# Reshaping a minibinder against a DUF2383 domain-containing protein

The starting design is an 86-residue minibinder that lays two helices against its target, a DUF2383 domain-containing protein.

Target sequence: MTDMNKEAIAVLNDLIQTSKDGQEGFKTCAEDIKHPQLKSLFVQRSADCATAASELQAAVRSLGGDPETSTSVSGDLHRRWVDVKSMFTGKDEEAVLNEAERGEDHAKKAYQEAMEKITKHNLVGIRDLVERQYHGVQRNHDQVKALRNQARAS

Starting design: NIVDFLFKALKEFVDYLEEIFERIARFAKRFLQKLYRKARGNSERALRRYRRLKRFIYSALLDMQARHIQFIRFLRRILRRLRRSQ

Predicted complex (target, then binder):
């Protein structure tokens, strides 16, 4: 029981960092994109990430854990490299969508790993929450990829 | 021309550094996860030491990155001046 709660808390905290990384990543995309409809989409996706983080934090508290509150170091490093690379490529619509799609790939992998751990350790108490968020990340990933492909075709 | 080649080389160097920093960050994450599991099963003092080490390692990585980014910006500035003087 206690070991299962420790593992569940670890899984949730990793996803909190993933969601905080997504929140900051989409906020940056919204700031960089000029197209008004894409800007609105990225603002909405940033807000969705913040909601996901809050839901995960509440789950950690219900298990008696100390919820993570910050972005990951990997995400912080990545965002700084995006700024540096933009000095060479610019921040046009395709470049912004490429970085958004890369961030969604990372989030999708993090949720896939979380689902694998939930199955391996039989973490039934957090399965429904994590699975619901995972399906949302898959939908968001597919939407961003389609927009990126449309920008490349233009 | 040689200035255009140097811009391309600098861009490739940036991509290479990004990969190296990502690999270091992944190693640091795995190392710290192992330490956390041991510290959590030990004591509150061990958890406090873990948190201090985590903060130190992450701060060091960000500082190293910042130094490399400053160097890249300096080199790009030099190359831009050389291009304009052609």
């Amino acid at each position: 029981m206690t070991d299962m709660n420790k593992e569940a808390i670890a899984v949730l905290n990793d996803l909190i960092q993933t969601s905080k990384d997504g929140q900051e990543g989409f906020k940056t995309c919204a700031e960089d994109i000029k197209h008004p409809q894409l800007k609105s989409l990225f603002v909405q996706r940033s807000a969705d990430c913040a909601t996901a983080a809050s839901e995960l934090q509440a789950a950690v508290r219900s298990l008696g854990g100390d919820p993570e509150t910050s972005t990951s170091v990997s995400g912080d490093l990545h965002r700084r490299w995006v700024d540096v690379k933009s000095m060479f490529t610019g921040k046009d619509e395709e470049a912004v969508l490429n970085e958004a799609e890369r961030g969604e790939d990372h989030a999708k992998k993090a949720y896939q790993e979380a689902m694998e751990k939930i199955t391996k350790h039989n973490l039934v108490g957090i399965r429904d929450l994590v699975e619901r968020q995972y399906h949302g990340v898959q939908r968001n990933h597919d939407q961003v990829k389609a927009l990126r492909n449309q920008a490349r075709a233009s | 021309n040689i200035v255009d080649f140097l811009f391309k080389a600098l861009k490739e160097f940036v991509d290479y550094l990004e990969e190296i920093f990502e690999r270091i960050a992944r190693f640091a994450k795995r190392f710290l996860q192992k330490l956390y599991r041991k510290a959590r099963g030990n004591s509150e003092r061990a958890l406090r030491r873990y948190r201090r080490l985590k903060r130190f390692i992450y701060s060091a990585l960000l500082d190293m990155q910042a130094r490399h980014i400053q160097f890249i910006r300096f080199l790009r500035r030099i190359l831009r001046r050389l291009r304009r003087s052609q």

Binder residues Val14, Leu17, Phe21, Ile69 and Ile72 gather around target Trp81, while their neighbours cover target Leu77, Met87 and Phe88. However plausible, all structures and binding effects here are computed, not measured.

Each candidate makes replacements in the parent, the best binder so far, and is judged against it.

## E18L and R73W

Binder Glu18 touches target Trp81 and forms a salt bridge with Lys85; binder Arg73 rests on target Met87. Do E18L and R73W tend to improve or spoil binding?

Prediction: They tend to spoil it. No reliable bound arrangement emerges. Losing the salt bridge may contribute, but neither replacement is tested alone.

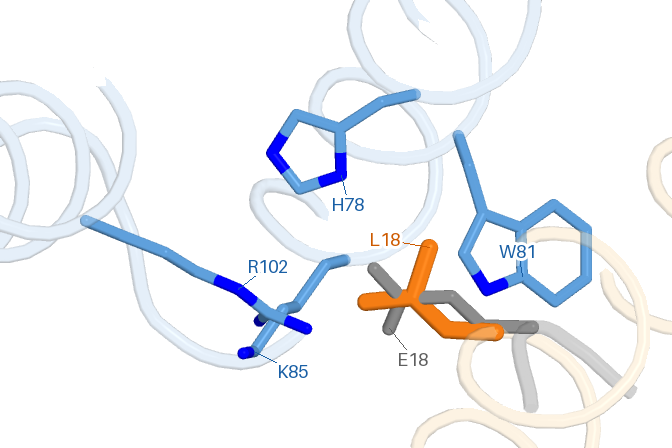
E18L near target His78, Trp81 and Lys85, with the old side chain gray, the new orange and target residues blue. The close-ups each come from a single predicted structure, whose polar contacts are dashed; some don't hold up in repeat predictions, and the text doesn't count them.

## I20V, L47I and L62F

Binder Leu62 touches target Leu77 and Arg80, while binder Ile20 and Leu47 make no lasting contact. Would ordering this candidate give me a better binder?

Prediction: Yes, a better binder, and it becomes the parent. Phe62 also reaches target Val73 and Asp76, and binder Gln65 gains a hydrogen bond to target Trp81. The broad ring may cover this patch better, though the other replacements could contribute.

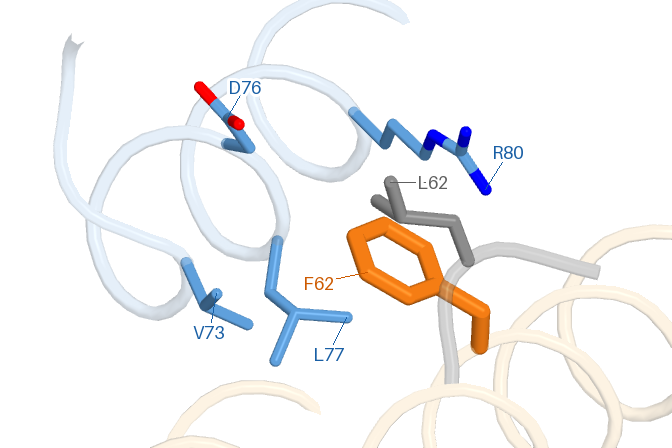
L62F beside target Val73, Asp76, Leu77 and Arg80.

## V14I, E18F and Q65I

Binder Val14, Glu18 and Gln65 all touch target Trp81, and the glutamine hydrogen-bonds to the backbone of target Leu77. What is the call on these replacements: keep, cut or indifferent?

Prediction: Cut; binding worsens greatly. The binder finds no convincing placement, perhaps because hydrophobic side chains cannot replace the lost polar bonds.

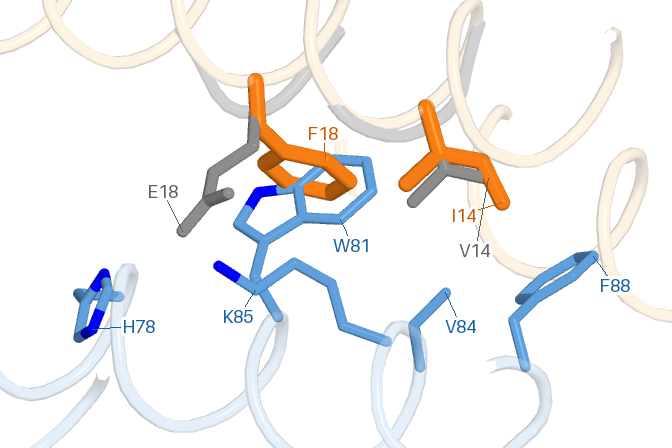
E18F and V14I overlaid on the parent's pose, near target Trp81, Lys85 and Phe88.

## R40W and F62N

Binder loop residue Arg40 grazes target Lys6, and binder Phe62 covers the patch around target Leu77. Would R40W with F62N lose grip?

Prediction: Yes, its grip would loosen. Trp40 lies against target Lys6, but Asn62 offers only a hydrogen bond to target Arg80, probably a poor exchange for the ring's packing.

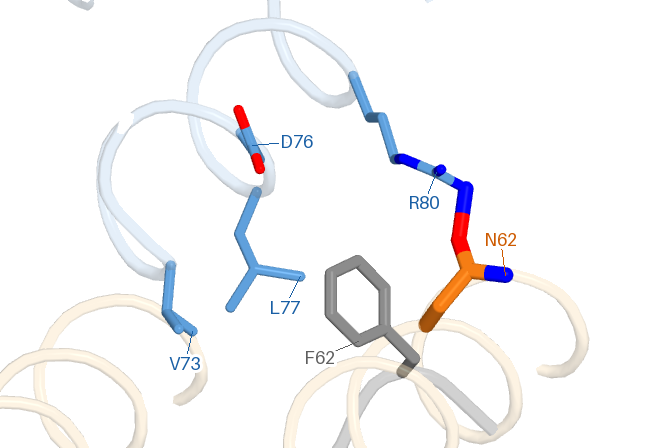
F62N beside target Val73, Asp76, Leu77 and Arg80.

## F62I and I72V

Binder Phe62 spans target Val73, Asp76, Leu77 and Arg80; binder Ile72 touches target Trp81 and Phe88. Should I prioritize F62I with I72V?

Prediction: No; binding falls sharply. The complex becomes uncertain. Both side chains shrink, which may loosen two hydrophobic contacts at once.

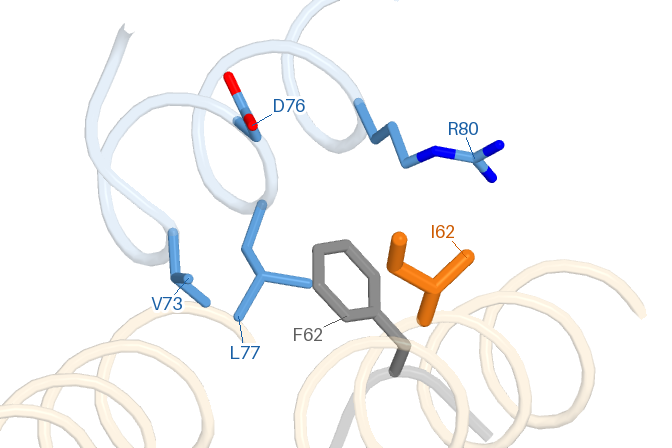
F62I beside target Val73, Asp76, Leu77 and Arg80.

## Y58L and F62I

Binder Tyr58 and Phe62, one helical turn apart, both touch target Val73. Do Y58L and F62I improve or spoil binding?

Prediction: They spoil it badly. No dependable docking remains, possibly because two aliphatic side chains cover less surface than two rings.

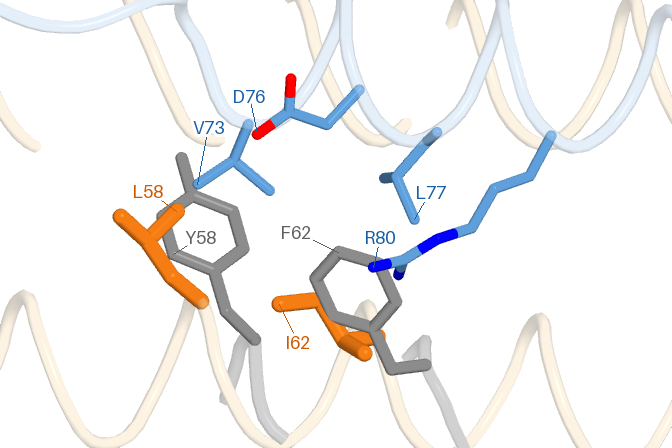
F62I and Y58L near target Val73, Leu77 and Arg80.

## K11Y and Q65Y

Binder Lys11 leans on target Phe88, and binder Gln65 hydrogen-bonds to target Leu77 and Trp81. Would tyrosines at both positions give me a better binder?

Prediction: No, a far worse one. Its placement is unresolved. Tyrosine may be too bulky for the glutamine's niche, although K11Y could also matter.

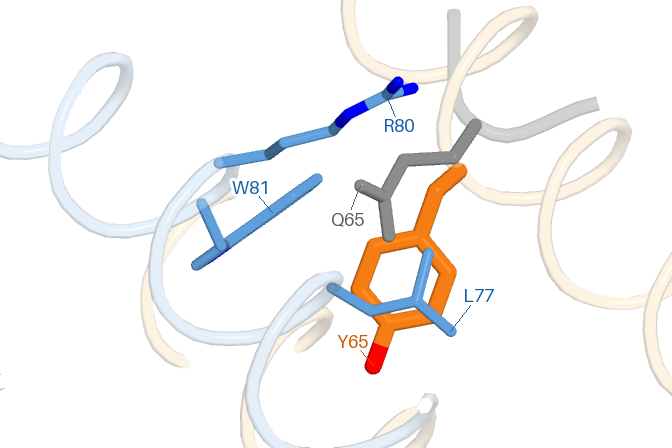
Q65Y beside target Leu77, Arg80 and Trp81.

## V14D, E18T and Y58E

Binder Val14 nestles among target Trp81, Val84 and Phe88, while binder Glu18 and Tyr58 meet target Lys85 and Val73, respectively. Are these replacements ones to keep, cut or shrug at?

Prediction: Cut; binding worsens severely. No trustworthy complex forms. Burying carboxylates against hydrophobic surface is costly and is a likely cause.

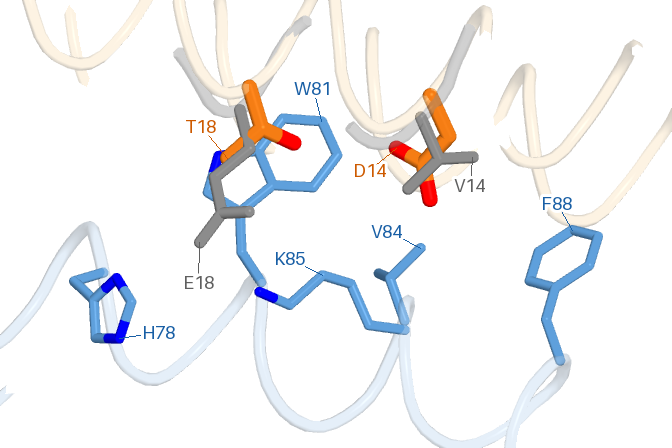
E18T and V14D overlaid on the parent's pose, near target Trp81, Val84 and Lys85.

## Y58N and R73K

Binder Tyr58 touches target Val73, and binder Arg73 touches target Met87. Would Y58N with R73K weaken the grip?

Prediction: Yes, it would loosen. Both new residues keep those partners, but binder Phe62 loses target Val73 and Asp76, and binder Gln65 loses its bond to target Leu77. The tyrosine may help seat the second helix.

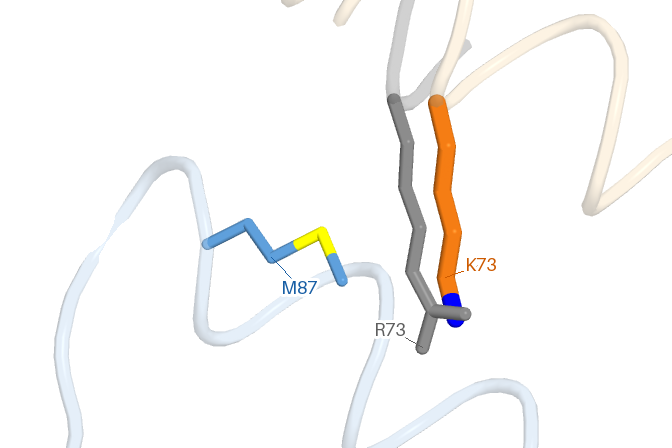
R73K beside target Met87.

## Y58L and I78Q

Binder Tyr58 rests on target Val73, whereas binder Ile78 has no regular target partner. Does Y58L with I78Q deserve priority?

Prediction: No; binding falls steeply. There is no reliable interface to explain why. A polar residue at 78 might disturb the binder's own packing.

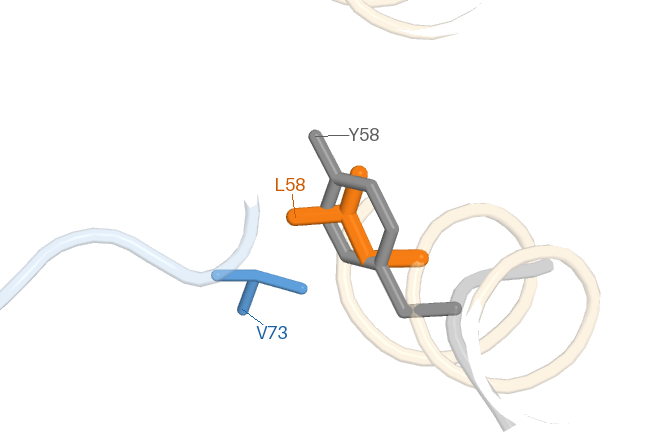
Y58L beside target Val73.

## E18G

Binder Glu18 has three target partners: a hydrogen bond to His78, packing against Trp81 and a salt bridge with Lys85. Does E18G tend to improve or spoil binding?

Prediction: It tends to improve it, and is carried forward. Gly18 only brushes target Trp81, but binder Val14 gains a backbone hydrogen bond to that tryptophan and contact with target Lys85. Removing the long side chain may let the helix settle closer.

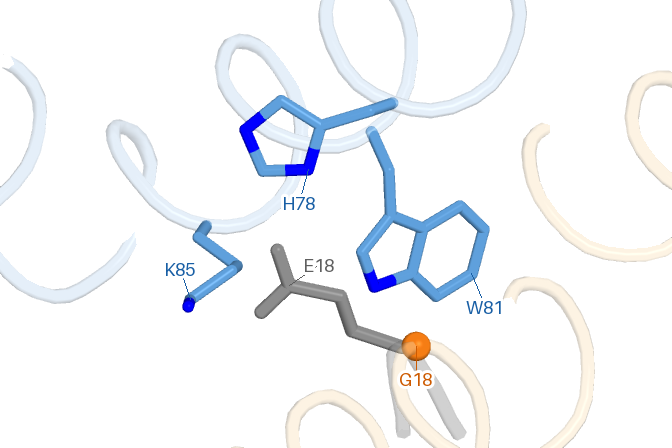
E18G near target His78, Trp81 and Lys85.

## L17M

Binder Leu17 lies against target Trp81. Would ordering L17M give me a better binder?

Prediction: No, an equivalent one, so the parent stays. Met17 keeps the contact, and binder His68 also reaches the tryptophan. Either hydrophobic side chain seems adequate.

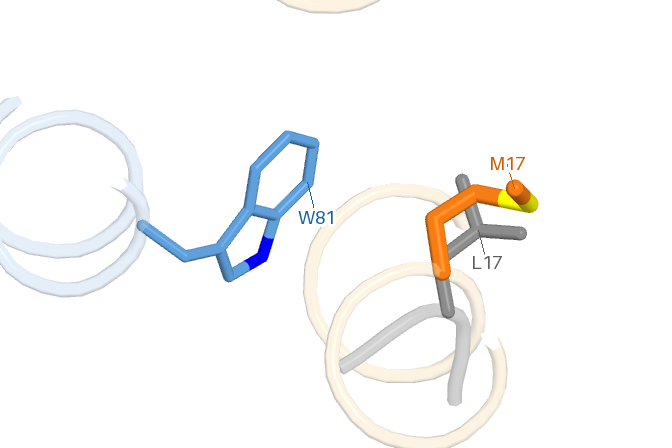
L17M beside target Trp81.

## G18D and Y58L

Binder Gly18 skims target Trp81, and binder Tyr58 touches target Val73. What is the call on G18D with Y58L?

Prediction: Indifferent; binding is about flat, and the parent stays. Asp18 restores bonds to target His78 and Lys85, and Leu58 still touches target Val73, while two contacts elsewhere disappear. Aspartate may crowd less than glutamate, or the two replacements may offset each other.

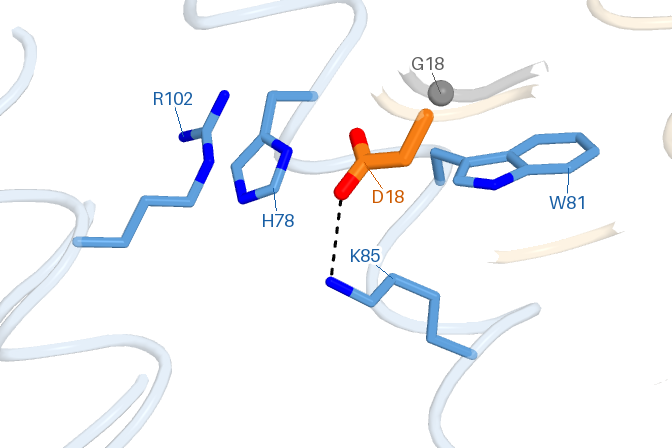
G18D near target His78, Trp81 and Lys85.

## V14Y

Binder Val14 sits among target Trp81, Lys85 and Phe88. If V14Y were made, would it lose grip?

Prediction: Yes, its grip would loosen drastically. This replacement alone leaves no credible docking, suggesting that the space cannot take a large ring.

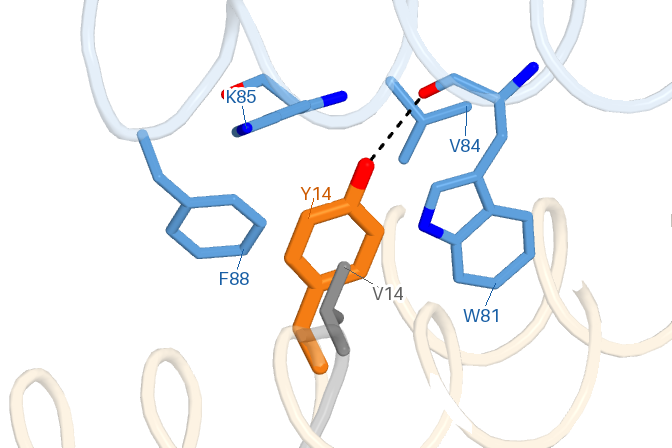
V14Y among target Trp81, Val84, Lys85 and Phe88.

## K29D and G41D

Binder Lys29 forms a salt bridge with target Asp14, while Gly41 in the binder's loop has no stable partner. Should I prioritize aspartates at both positions?

Prediction: Yes; binding rises, and both join the parent. Asp29 hydrogen-bonds to the backbone of target Val73 and Ser74 and to the serine's side chain, and Asp41 pairs with target Lys6. These polar links apparently outweigh some lost packing on target Val73 and Leu77.

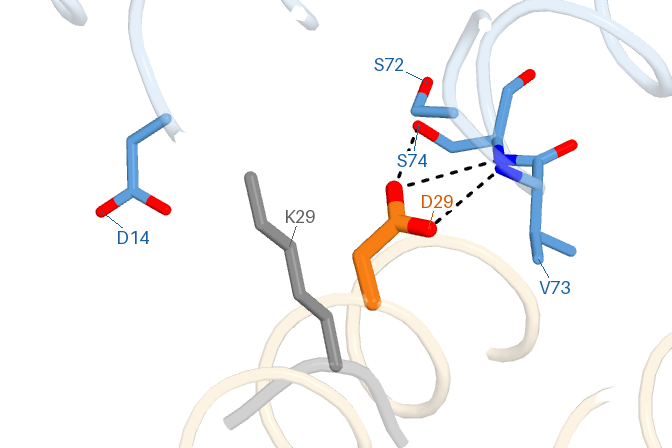
K29D near target Asp14, Ser72, Val73 and Ser74.

## D29T and L61Y

Binder Asp29 bonds to target Val73 and Ser74, and binder Leu61 lightly contacts target Val73 and Leu77. Do D29T and L61Y help or spoil binding?

Prediction: They spoil it severely. The binder has no clear seat. Threonine may fail to reproduce the carboxylate's bonds, or tyrosine may crowd the interface.

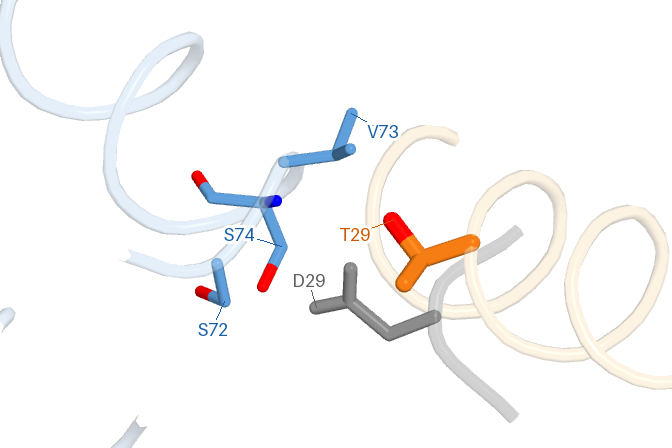
D29T beside target Ser72, Val73 and Ser74.

## Y36R and K38A

Binder Tyr36 and Lys38 make no persistent target contact. Would Y36R with K38A give me a better binder?

Prediction: Yes, a better binder, which becomes the parent. Arg36 lies against target Asn13 and forms a salt bridge with target Glu68; Ala38 stays out of contact. Binder Arg37, Ile47 and Tyr50 gain target Ala10, Asp66 and Glu68, respectively, so a wider interface is the likely reason.

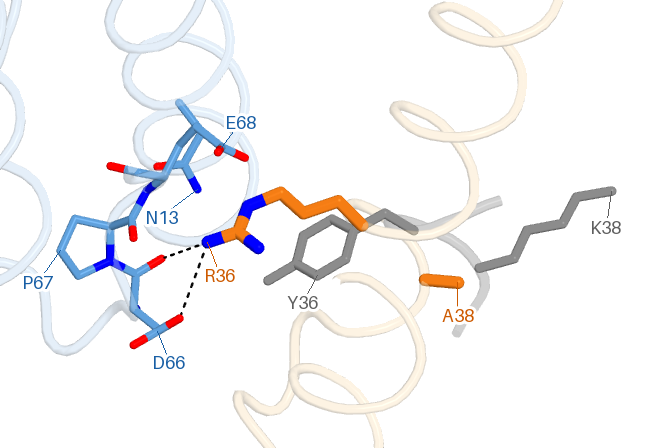
Y36R and K38A with target Asn13, Asp66, Pro67 and Glu68.

## E22D and R73K

Binder Glu22 pairs with target Arg102, and binder Arg73 rests on target Met87. For E22D with R73K, is it keep, cut or indifferent?

Prediction: Indifferent; binding hardly moves, and the parent stays. Both contacts survive, and Asp22 adds a hydrogen bond to target His78. Conserving the charges probably preserves both roles.

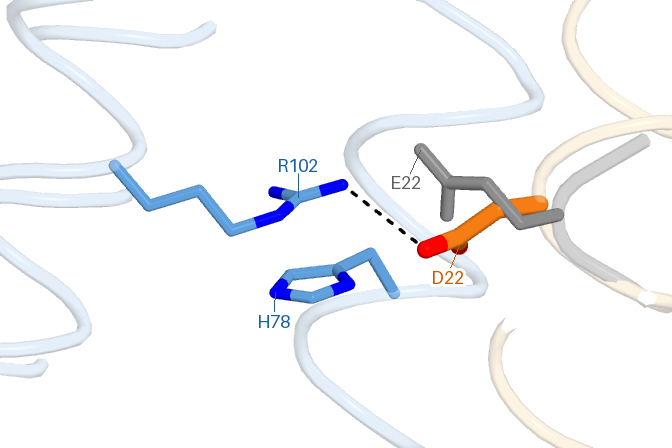
E22D near target His78 and Arg102.

## The resulting design

The best design carries E18G, I20V, K29D, Y36R, K38A, G41D, L47I and L62F, and is predicted to bind far better than the start.

Final sequence: NIVDFLFKALKEFVDYLGEVFERIARFADRFLQKLRRAARDNSERAIRRYRRLKRFIYSALFDMQARHIQFIRFLRRILRRLRRSQ

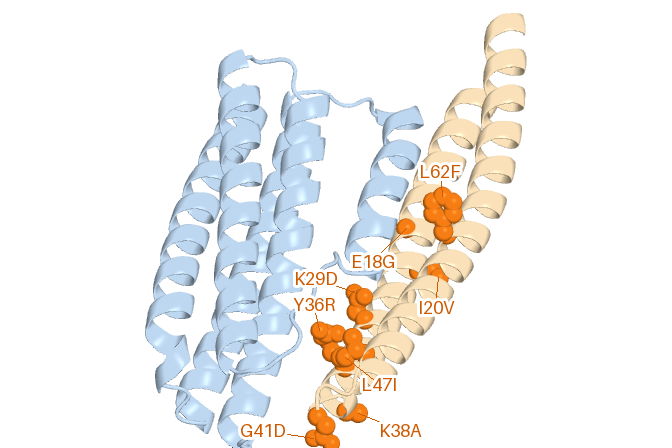
The final complex, with the target pale blue, the binder pale orange and the changed side chains as orange spheres.

## What does this target want?

The predictions favor a hydrophobic cradle around target Trp81 and Phe88, built from binder positions 10, 14, 17, 21, 69 and 72. In the binder, compact valine suits 14, leucine or methionine serves at 17, and glycine beats glutamate at 18 despite giving up a salt bridge.

Evidence from combined replacements is less direct. It favors phenylalanine at binder position 62 beside target Arg80, and glutamine at 65 to bond with the backbone of target Leu77. Tyrosine is the safer choice at binder position 58, although leucine is tolerated in one pairing. Farther out, the predictions favor matched polar groups: binder Asp29 at target Ser74, binder Asp41 at target Lys6, and binder Arg36 at target Glu68.

The clearest thing to avoid is tyrosine at binder position 14. The predictions also disfavor combinations that put charge into the hydrophobic patch, shrink binder Phe62, or replace the hydrogen-bonding side chains of binder Asp29 and Gln65.